Engineer: The target is a DUF2624 domain-containing protein from the Terrabacteria group, possibly just one domain of it: MNIYLISEYVNRLKKSDITYYAEKQGISLDKEEIELIYNYIKKDYKTIIYGNPKDILNEIKFKVKPLTYNKIENLYIKFKDKIDMFTQNIREG

The starting binder is a 116-residue nanobody: QVQLVESGGGLVQPGGRLRLSCAASGFDAYDSVMQWYRQSPGTERELVAAILVFMGLTDYGDSVKGRFTISRDNAKTTVYLEMNSLKPEDTATYYCSARDDFGRYWGRGTQVTVSS

Predicted structure:
Amino acid sequence: MNIYLISEYVNRLKKSDITYYAEKQGISLDKEEIELIYNYIKKDYKTIIYGNPKDILNEIKFKVKPLTYNKIENLYIKFKDKIDMFTQNIREG
Amino acid sequence: QVQLVESGGGLVQPGGRLRLSCAASGFDAYDSVMQWYRQSPGTERELVAAILVFMGLTDYGDSVKGRFTISRDNAKTTVYLEMNSLKPEDTATYYCSARDDFGRYWGRGTQVTVSS
Repeated sequence: MNIYLISEYVNRLKKSDITYYAEKQGISLDKEEIELIYNYIKKDYKTIIYGNPKDILNEIKFKVKPLTYNKIENLYIKFKDKIDMFTQNIREG
Repeated sequence: QVQLVESGGGLVQPGGRLRLSCAASGFDAYDSVMQWYRQSPGTERELVAAILVFMGLTDYGDSVKGRFTISRDNAKTTVYLEMNSLKPEDTATYYCSARDDFGRYWGRGTQVTVSS
């Protein structure tokens, strides 16, 4: 996966993109939740996309209400499933 | 019902250019990986290009890098394959494919023939 393309995408990412993606997954986010997700993506996208976000998710878990954590975890799982689908499909002929 | 409808195939001379389209319906294309495959008679089906539609992330088979570009429309329901500097080796049936949470889908294919 081309890290330059991911970096370019994150550079142009808007909060409305997060809202739209979440709504397509059936998840409604309030303003504070959107701000939190946006800031983590801008700061830590390399870990979220390419690495192991365990420490990031644990940090969020203790910062937010359980319902908010469940939303964020579900969004991450759905996002990661699509990234994995993309990377695995590229190498299958 | 899921449909992938390819168009834009045809006969073109070496060095020429074609643009294929794949119109998607019956599933959430935004939340999918869409792909172009090709197959010549007597060969295995080959991945040409892929796009993770909601992000616009792309990748390409080694034989087409720098010559082909996969892209999507603004509504993210149609995917394109821009083919430049076409070679006789690019002659194949080109298939649109999509994969979502529920399965993988295939179009009927469109023929691209590169010949003098």

Numbering runs sequentially along each chain, with no antibody scheme. How does the binder sit?

Analyst: Every structure and binding outcome here comes from computation, not experiment. The binder covers a mostly helical surface. Its CDR2 residues L52, F54, M55 and L57 meet a hydrophobic patch including target L5, I6, Y9, Y21, F79, I83 and F86. In CDR1, Y30 lies against target Y20 and K24, and V33 against M85 and F86. Binder D28 forms a salt bridge with target K24, while D31 and D101 pair with K82. CDR3's R99 and R104 hydrogen-bond to target N89.

Engineer: The first step is I51V. Binder I51, in CDR2, only grazes target F86. What is your best estimate: does this strengthen, weaken or preserve binding?

Analyst: Preserves it, by this estimate. Valine grazes F86 too, so the missing carbon probably matters little. Binder R104 trades its bond to target N89 for a salt bridge with E92. The starting design remains the current lead.

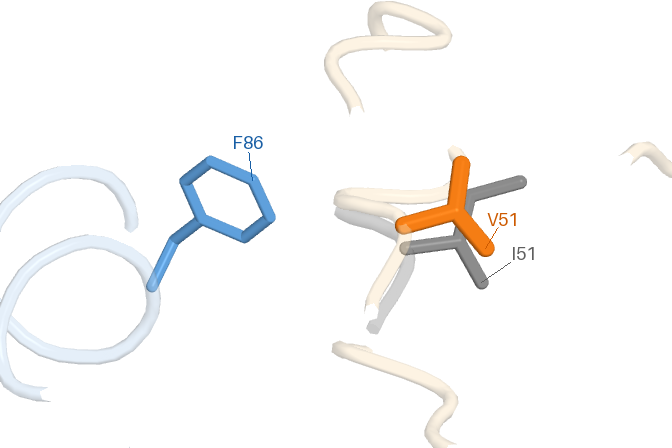
Binder mutation I51V beside target F86, with the old side chain gray, the new one orange and target residues blue. Dashes in these pictures mark polar contacts in a single prediction; the description keeps to bonds found in a majority of the models.

Engineer: Binder D100, in CDR3, brushes target M85. Does D100G outperform the current lead at binding?

Analyst: Yes, it is predicted to outperform. Glycine makes only slight contact with target K82 and M85, but neighboring binder R99 now rests against N89. Dropping a little-used charged side chain may let the loop settle more comfortably. D100G is carried forward.

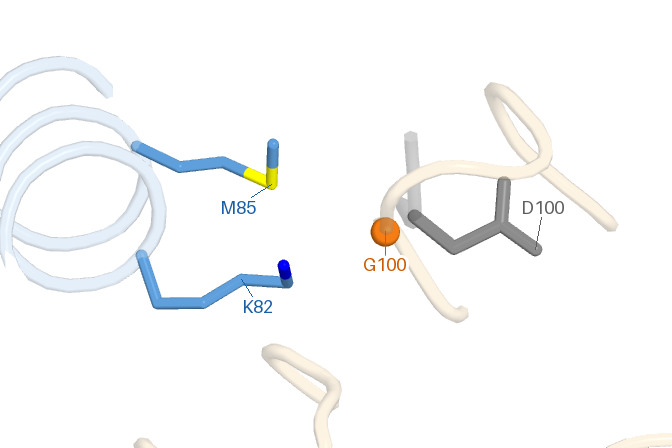
Binder mutation D100G with target K82 and M85.

Engineer: Binder Q35, in CDR1, hydrogen-bonds to target N89, and L57 contacts M1, L5, I6 and F86. Might Q35F+L57F be expected to bind more poorly?

Analyst: Yes, poorer binding is expected. F35 touches N89 but cannot hydrogen-bond. F57 reaches target Y9, I49 and I83 while leaving L5, and binder M55 loses Y9. The larger ring may displace its neighbor, though either mutation could be responsible.

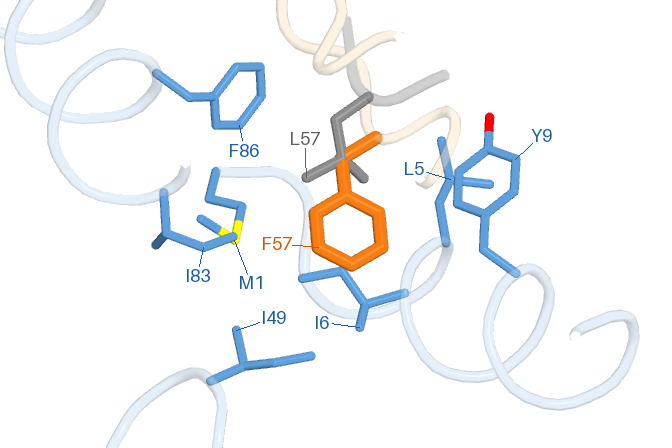
Binder mutation L57F with target M1, L5, I6, Y9, I49, I83 and F86.

Engineer: Q35N+F54W shortens the amide facing target N89 and enlarges the CDR2 ring lying against target Y21 and F79. Does it make the association less stable?

Analyst: Yes, the modelled association becomes less stable. N35 keeps the hydrogen bond and W54 keeps both aromatic partners, while binder R99 loosens against N89 and bonds to target Q88. These contacts don't clearly explain the loss.

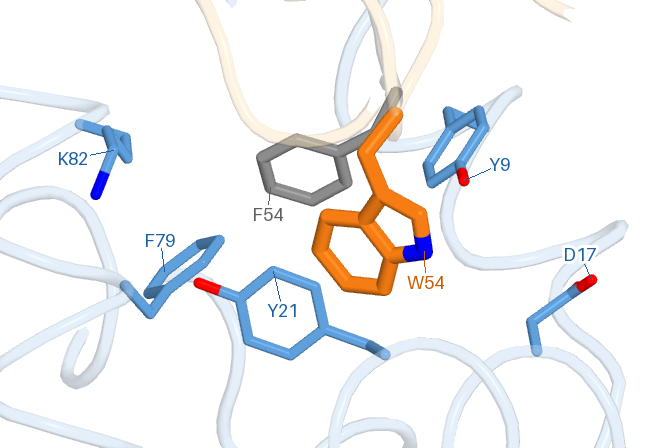
Binder mutation F54W with target Y9, D17, Y21, F79 and K82.

Engineer: Take binder F54 alone, against target Y21 and F79. Is F54N predicted to strengthen or weaken binding?

Analyst: Predicted to weaken it sharply. The variant has no reliable docked position, so its contacts are unknown. A small polar amide presumably cannot replace a phenyl ring among aromatic side chains.

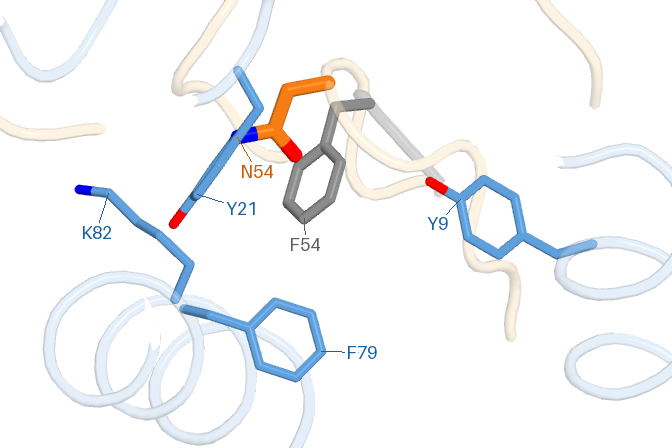
Binder mutation F54N with target Y9, Y21, F79 and K82.

Engineer: Binder L57 sits among target M1, L5, I6 and F86. By your estimate, does L57N strengthen, weaken or preserve binding?

Analyst: Weakens it greatly, by this estimate, and the placement is again uncertain. Asparagine is close to leucine in size, so polarity is the likely problem: burying an amide costs its bonds to water, and these greasy side chains offer no replacement.

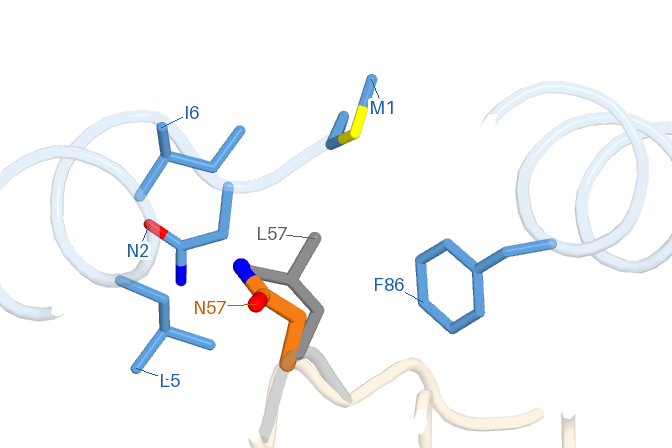
Binder mutation L57N, overlaid on the earlier design's pose, with target M1, N2, L5, I6 and F86.

Engineer: Binder Y30 now contacts target Y20, Y21 and K24, and Q35 bonds to N89. Does Y30M+Q35T outperform the current lead?

Analyst: No, it underperforms in the prediction. T35 still bonds to N89, but M30 keeps only Y20. Binder F54 also loses target F79, and L57 loses L5. A flat ring may span this surface better than a flexible chain, though the two mutations aren't separated.

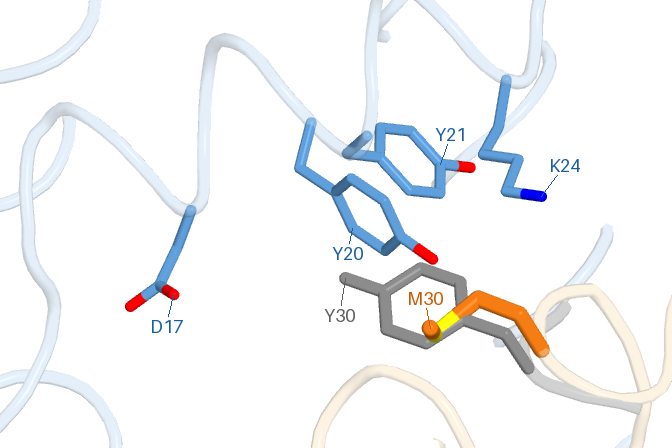
Binder mutation Y30M with target D17, Y20, Y21 and K24.

Engineer: Binder D28 forms a salt bridge with target K24, and T58, in CDR2, skims L5 and F86. Might D28Y+T58I be expected to bind more poorly?

Analyst: Yes, much poorer binding is expected. Y28 lies against K24 without the charge pairing, and I58 stays as peripheral as threonine. The lost salt bridge may contribute, but the contacts hardly account for so large a drop.

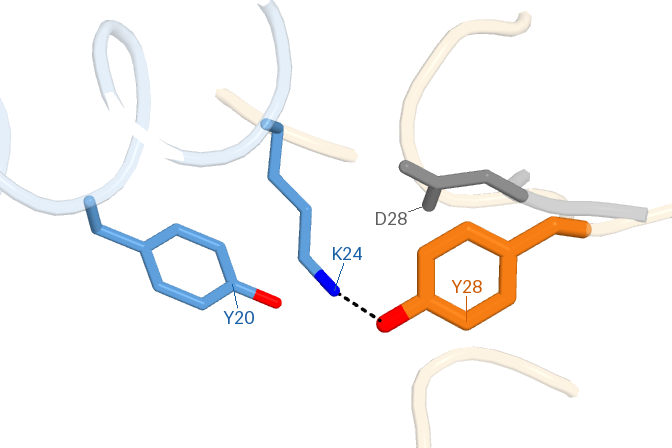
Binder mutation D28Y with target Y20 and K24.

Engineer: Q35L+M55R replaces the binder glutamine bonded to target N89 and the methionine against target Y9 and F79. Does the association become less stable?

Analyst: Yes, far less stable by prediction, with no trustworthy arrangement of the complex. Arginine would bring a charge into the hydrophobic patch, and leucine cannot bond to N89. Either could contribute.

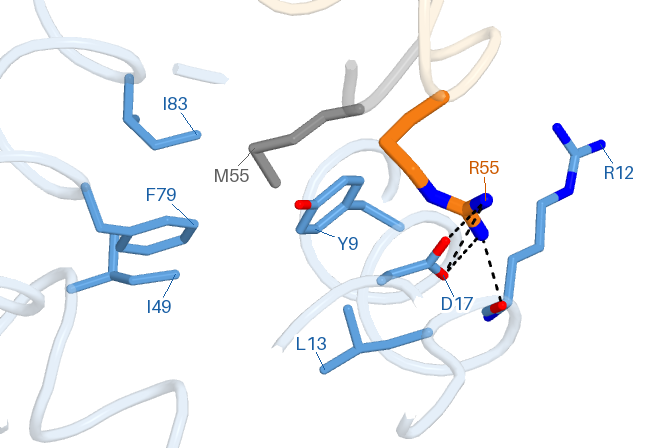
Binder mutation M55R with target Y9, R12, L13, D17, I49, F79 and I83.

Engineer: Binder V33 rests on target M85 and F86, near Q35 and its partner, target N89. Is V33I+Q35M predicted to strengthen or weaken binding?

Analyst: Neither; predicted binding stays about the same. I33 keeps both hydrophobic partners, while M35 only brushes N89. That suggests the hydrogen bond from position 35 is dispensable, unless isoleucine compensates. The current lead still carries D100G alone.

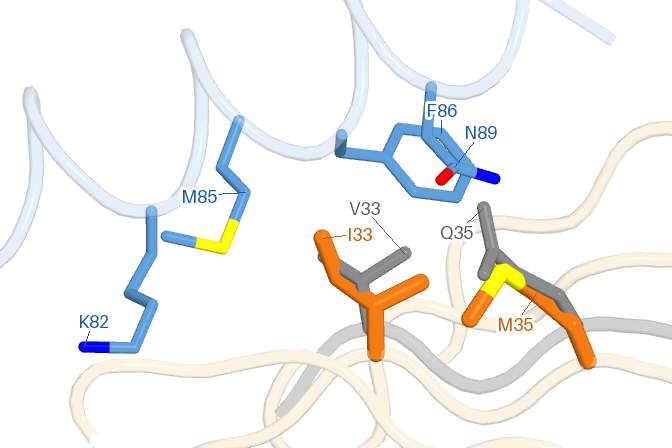
Binder mutations V33I+Q35M with target K82, M85, F86 and N89.

Engineer: Binder Y30 covers target Y20, Y21 and K24, while R99 lies against M85 and N89 and hydrogen-bonds to the latter. What do you estimate Y30R+R99K does to binding?

Analyst: Weakens it severely, by this estimate. No dependable binding geometry emerges. Arginine at 30 would remove the ring and put a positive charge near target K24, a plausible penalty, but this pair can't apportion the blame.

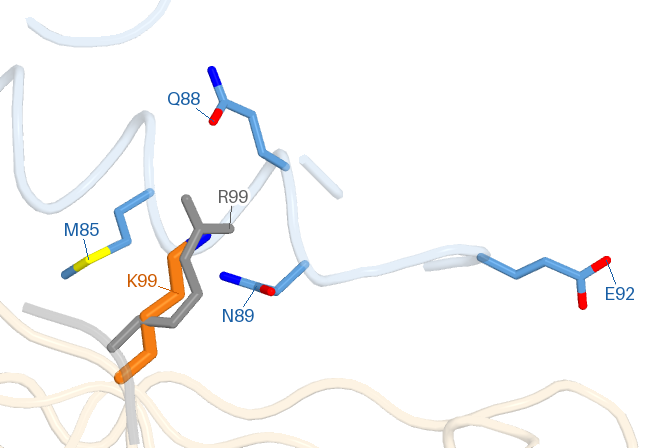
Binder mutation R99K with target M85, Q88, N89 and E92.

Engineer: Binder A50, in CDR2, touches target F86, and R99 meets M85 and N89. Does A50T+R99K outperform the current lead?

Analyst: Yes, it outperforms as modelled. T50 keeps F86 and also reaches target I90. K99 retains the M85 contact and N89 hydrogen bond, adding a bond to the M85 backbone. Fuller packing and the new bond could each help. Lysine is evidently acceptable here, which casts suspicion on Y30R in the previous step. Both mutations join D100G in the current lead.

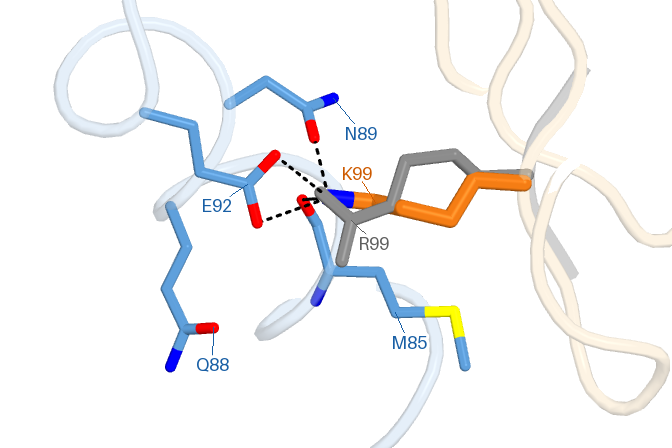
Binder mutation R99K with target M85, Q88, N89 and E92.

Engineer: In this lead, binder Q35 rests against target N89, and G100 lightly touches K82 and M85. Might Q35H+G100P be expected to bind more poorly?

Analyst: Yes, poorer binding is expected. H35 gains a hydrogen bond to N89 and P100 stays marginal, but binder K99 loses its N89 bond and its packing against M85. Binder L47 also loses target I90. Proline may constrain the loop, or histidine may compete for N89.

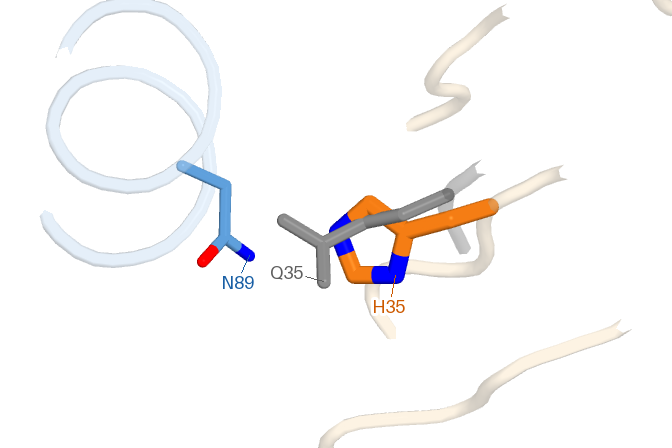
Binder mutation Q35H with target N89.

Engineer: Binder L52 contacts target K82 and F86, and L57 contacts L5, I6 and F86. Does L52G+L57Y make the association less stable?

Analyst: Yes, the computed association is much less stable, and its geometry can't be trusted. Both leucines flanking F86 change at once. Glycine probably leaves a cavity, while tyrosine adds bulk and a hydroxyl to a nonpolar site.

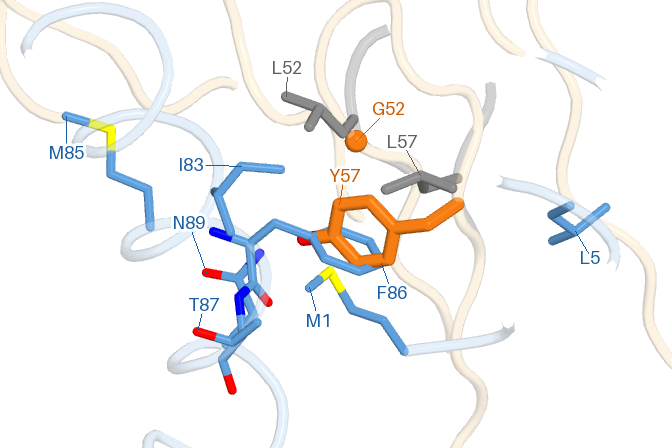
Binder mutations L52G+L57Y, overlaid on the earlier design's pose, with target M1, L5, I83, M85, F86, T87 and N89.

Engineer: Binder Y30 lies against target Y20 and K24 here, and G56, in CDR2, grazes L5. Is Y30M+G56L predicted to strengthen or weaken binding?

Analyst: Predicted to weaken it greatly. M30 again holds only Y20, and L56 finds no lasting partner. Binder F54 loses target F79, as in the other Y30M variant, and K99 loses its N89 bond. Besides the missing ring, CDR2 may miss a backbone turn that glycine makes easily.

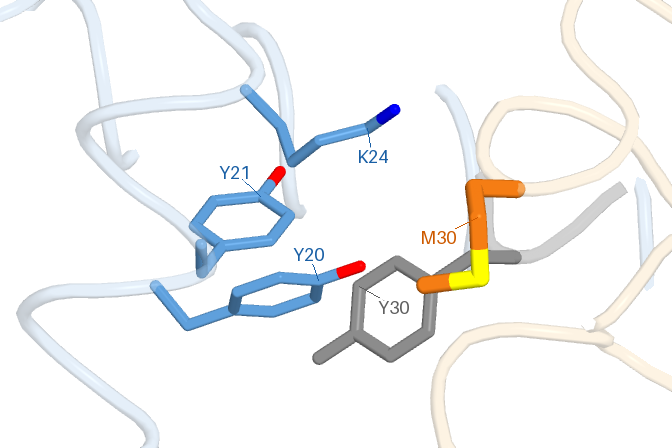
Binder mutation Y30M with target Y20, Y21 and K24.

Engineer: Binder F54 meets target Y21 and F79, and D59, in CDR2, leans on I90. By your estimate, does F54L+D59G strengthen, weaken or preserve binding?

Analyst: Weakens it by a wide margin, by this estimate. L54 contacts Y20 and Y21 but loses F79. G59 gives up I90, merely skimming L5 and F86, and binder L57 slips off L5. Hydrophobicity alone may not suffice at 54, although D59G could share the cost.

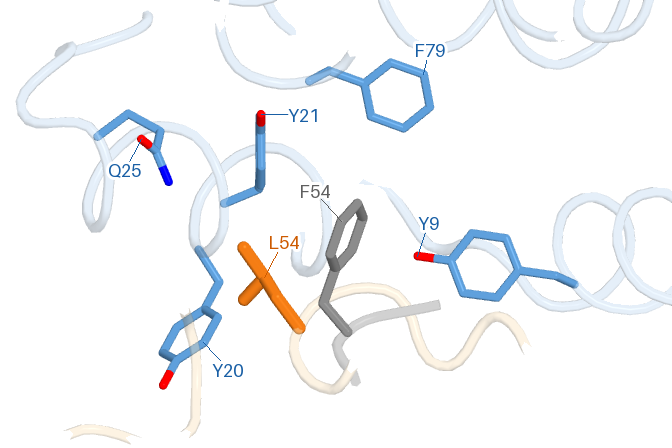
Binder mutation F54L with target Y9, Y20, Y21, Q25 and F79.

Engineer: Binder D31 hydrogen-bonds to target Q25 and forms a salt bridge with K82, while I51 grazes F86. Does D31S+I51V outperform the current lead?

Analyst: Yes, it is predicted to outperform. S31 keeps the Q25 bond but releases K82, V51 still grazes F86, and binder D28 loses its salt bridge with target K24. I51V alone was neutral in the starting design, so D31S is the likelier contributor. The contacts don't explain the gain, though serine may be cheaper to bury than aspartate. Both mutations are kept.

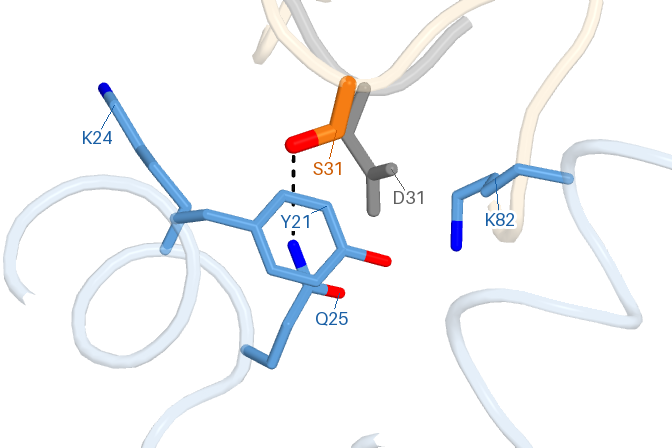
Binder mutation D31S with target Y21, K24, Q25 and K82.

Engineer: Which design comes out best overall?

Analyst: The one carrying D31S+A50T+I51V+R99K+D100G. It is predicted to bind far better than the start, with a confidently modelled interface. Its sequence is: QVQLVESGGGLVQPGGRLRLSCAASGFDAYSSVMQWYRQSPGTERELVATVLVFMGLTDYGDSVKGRFTISRDNAKTTVYLEMNSLKPEDTATYYCSAKGDFGRYWGRGTQVTVSS

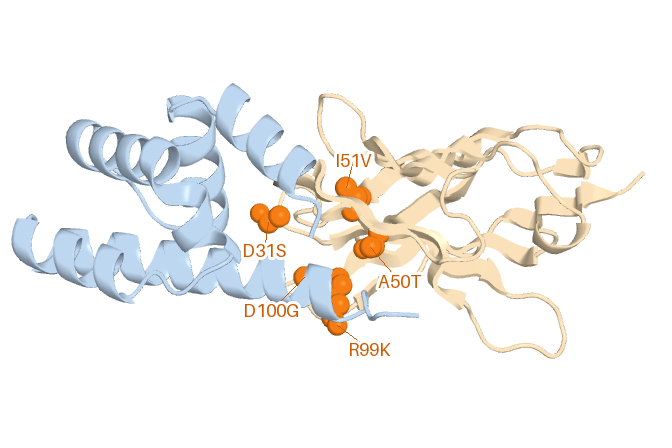
The whole final complex, with the target pale blue, the binder pale orange and side chains that differ from the start as orange spheres.

Engineer: What does this target want from a binder?

Analyst: The predictions favor a hydrophobic CDR2 core: phenylalanine at binder 54 against target Y9, Y21 and F79, methionine at 55 against Y9 and F79, and leucines at 52 and 57 around F86. The evidence is clearest at 54 and 57, where a lone change to asparagine is very costly.

Around that core, they favor binder Y30 against target Y20 and Y21, a small polar residue at 31 for Q25, and valine or isoleucine at 33 for M85 and F86. The best design also has binder T50 and D59 against target I90, K99 against M85, D101 paired with K82, and glycine at 100.

They disfavor polar side chains in the core. More tentatively, since the mutations came in pairs, they disfavor bulkier rings at 54 or 57, arginine at 55, and replacing Y30, L52 or G56. No variant changing Q35 improves predicted binding. Salt bridges appear less important than a close hydrophobic fit, since the best design gives up those from binder positions 28 and 31.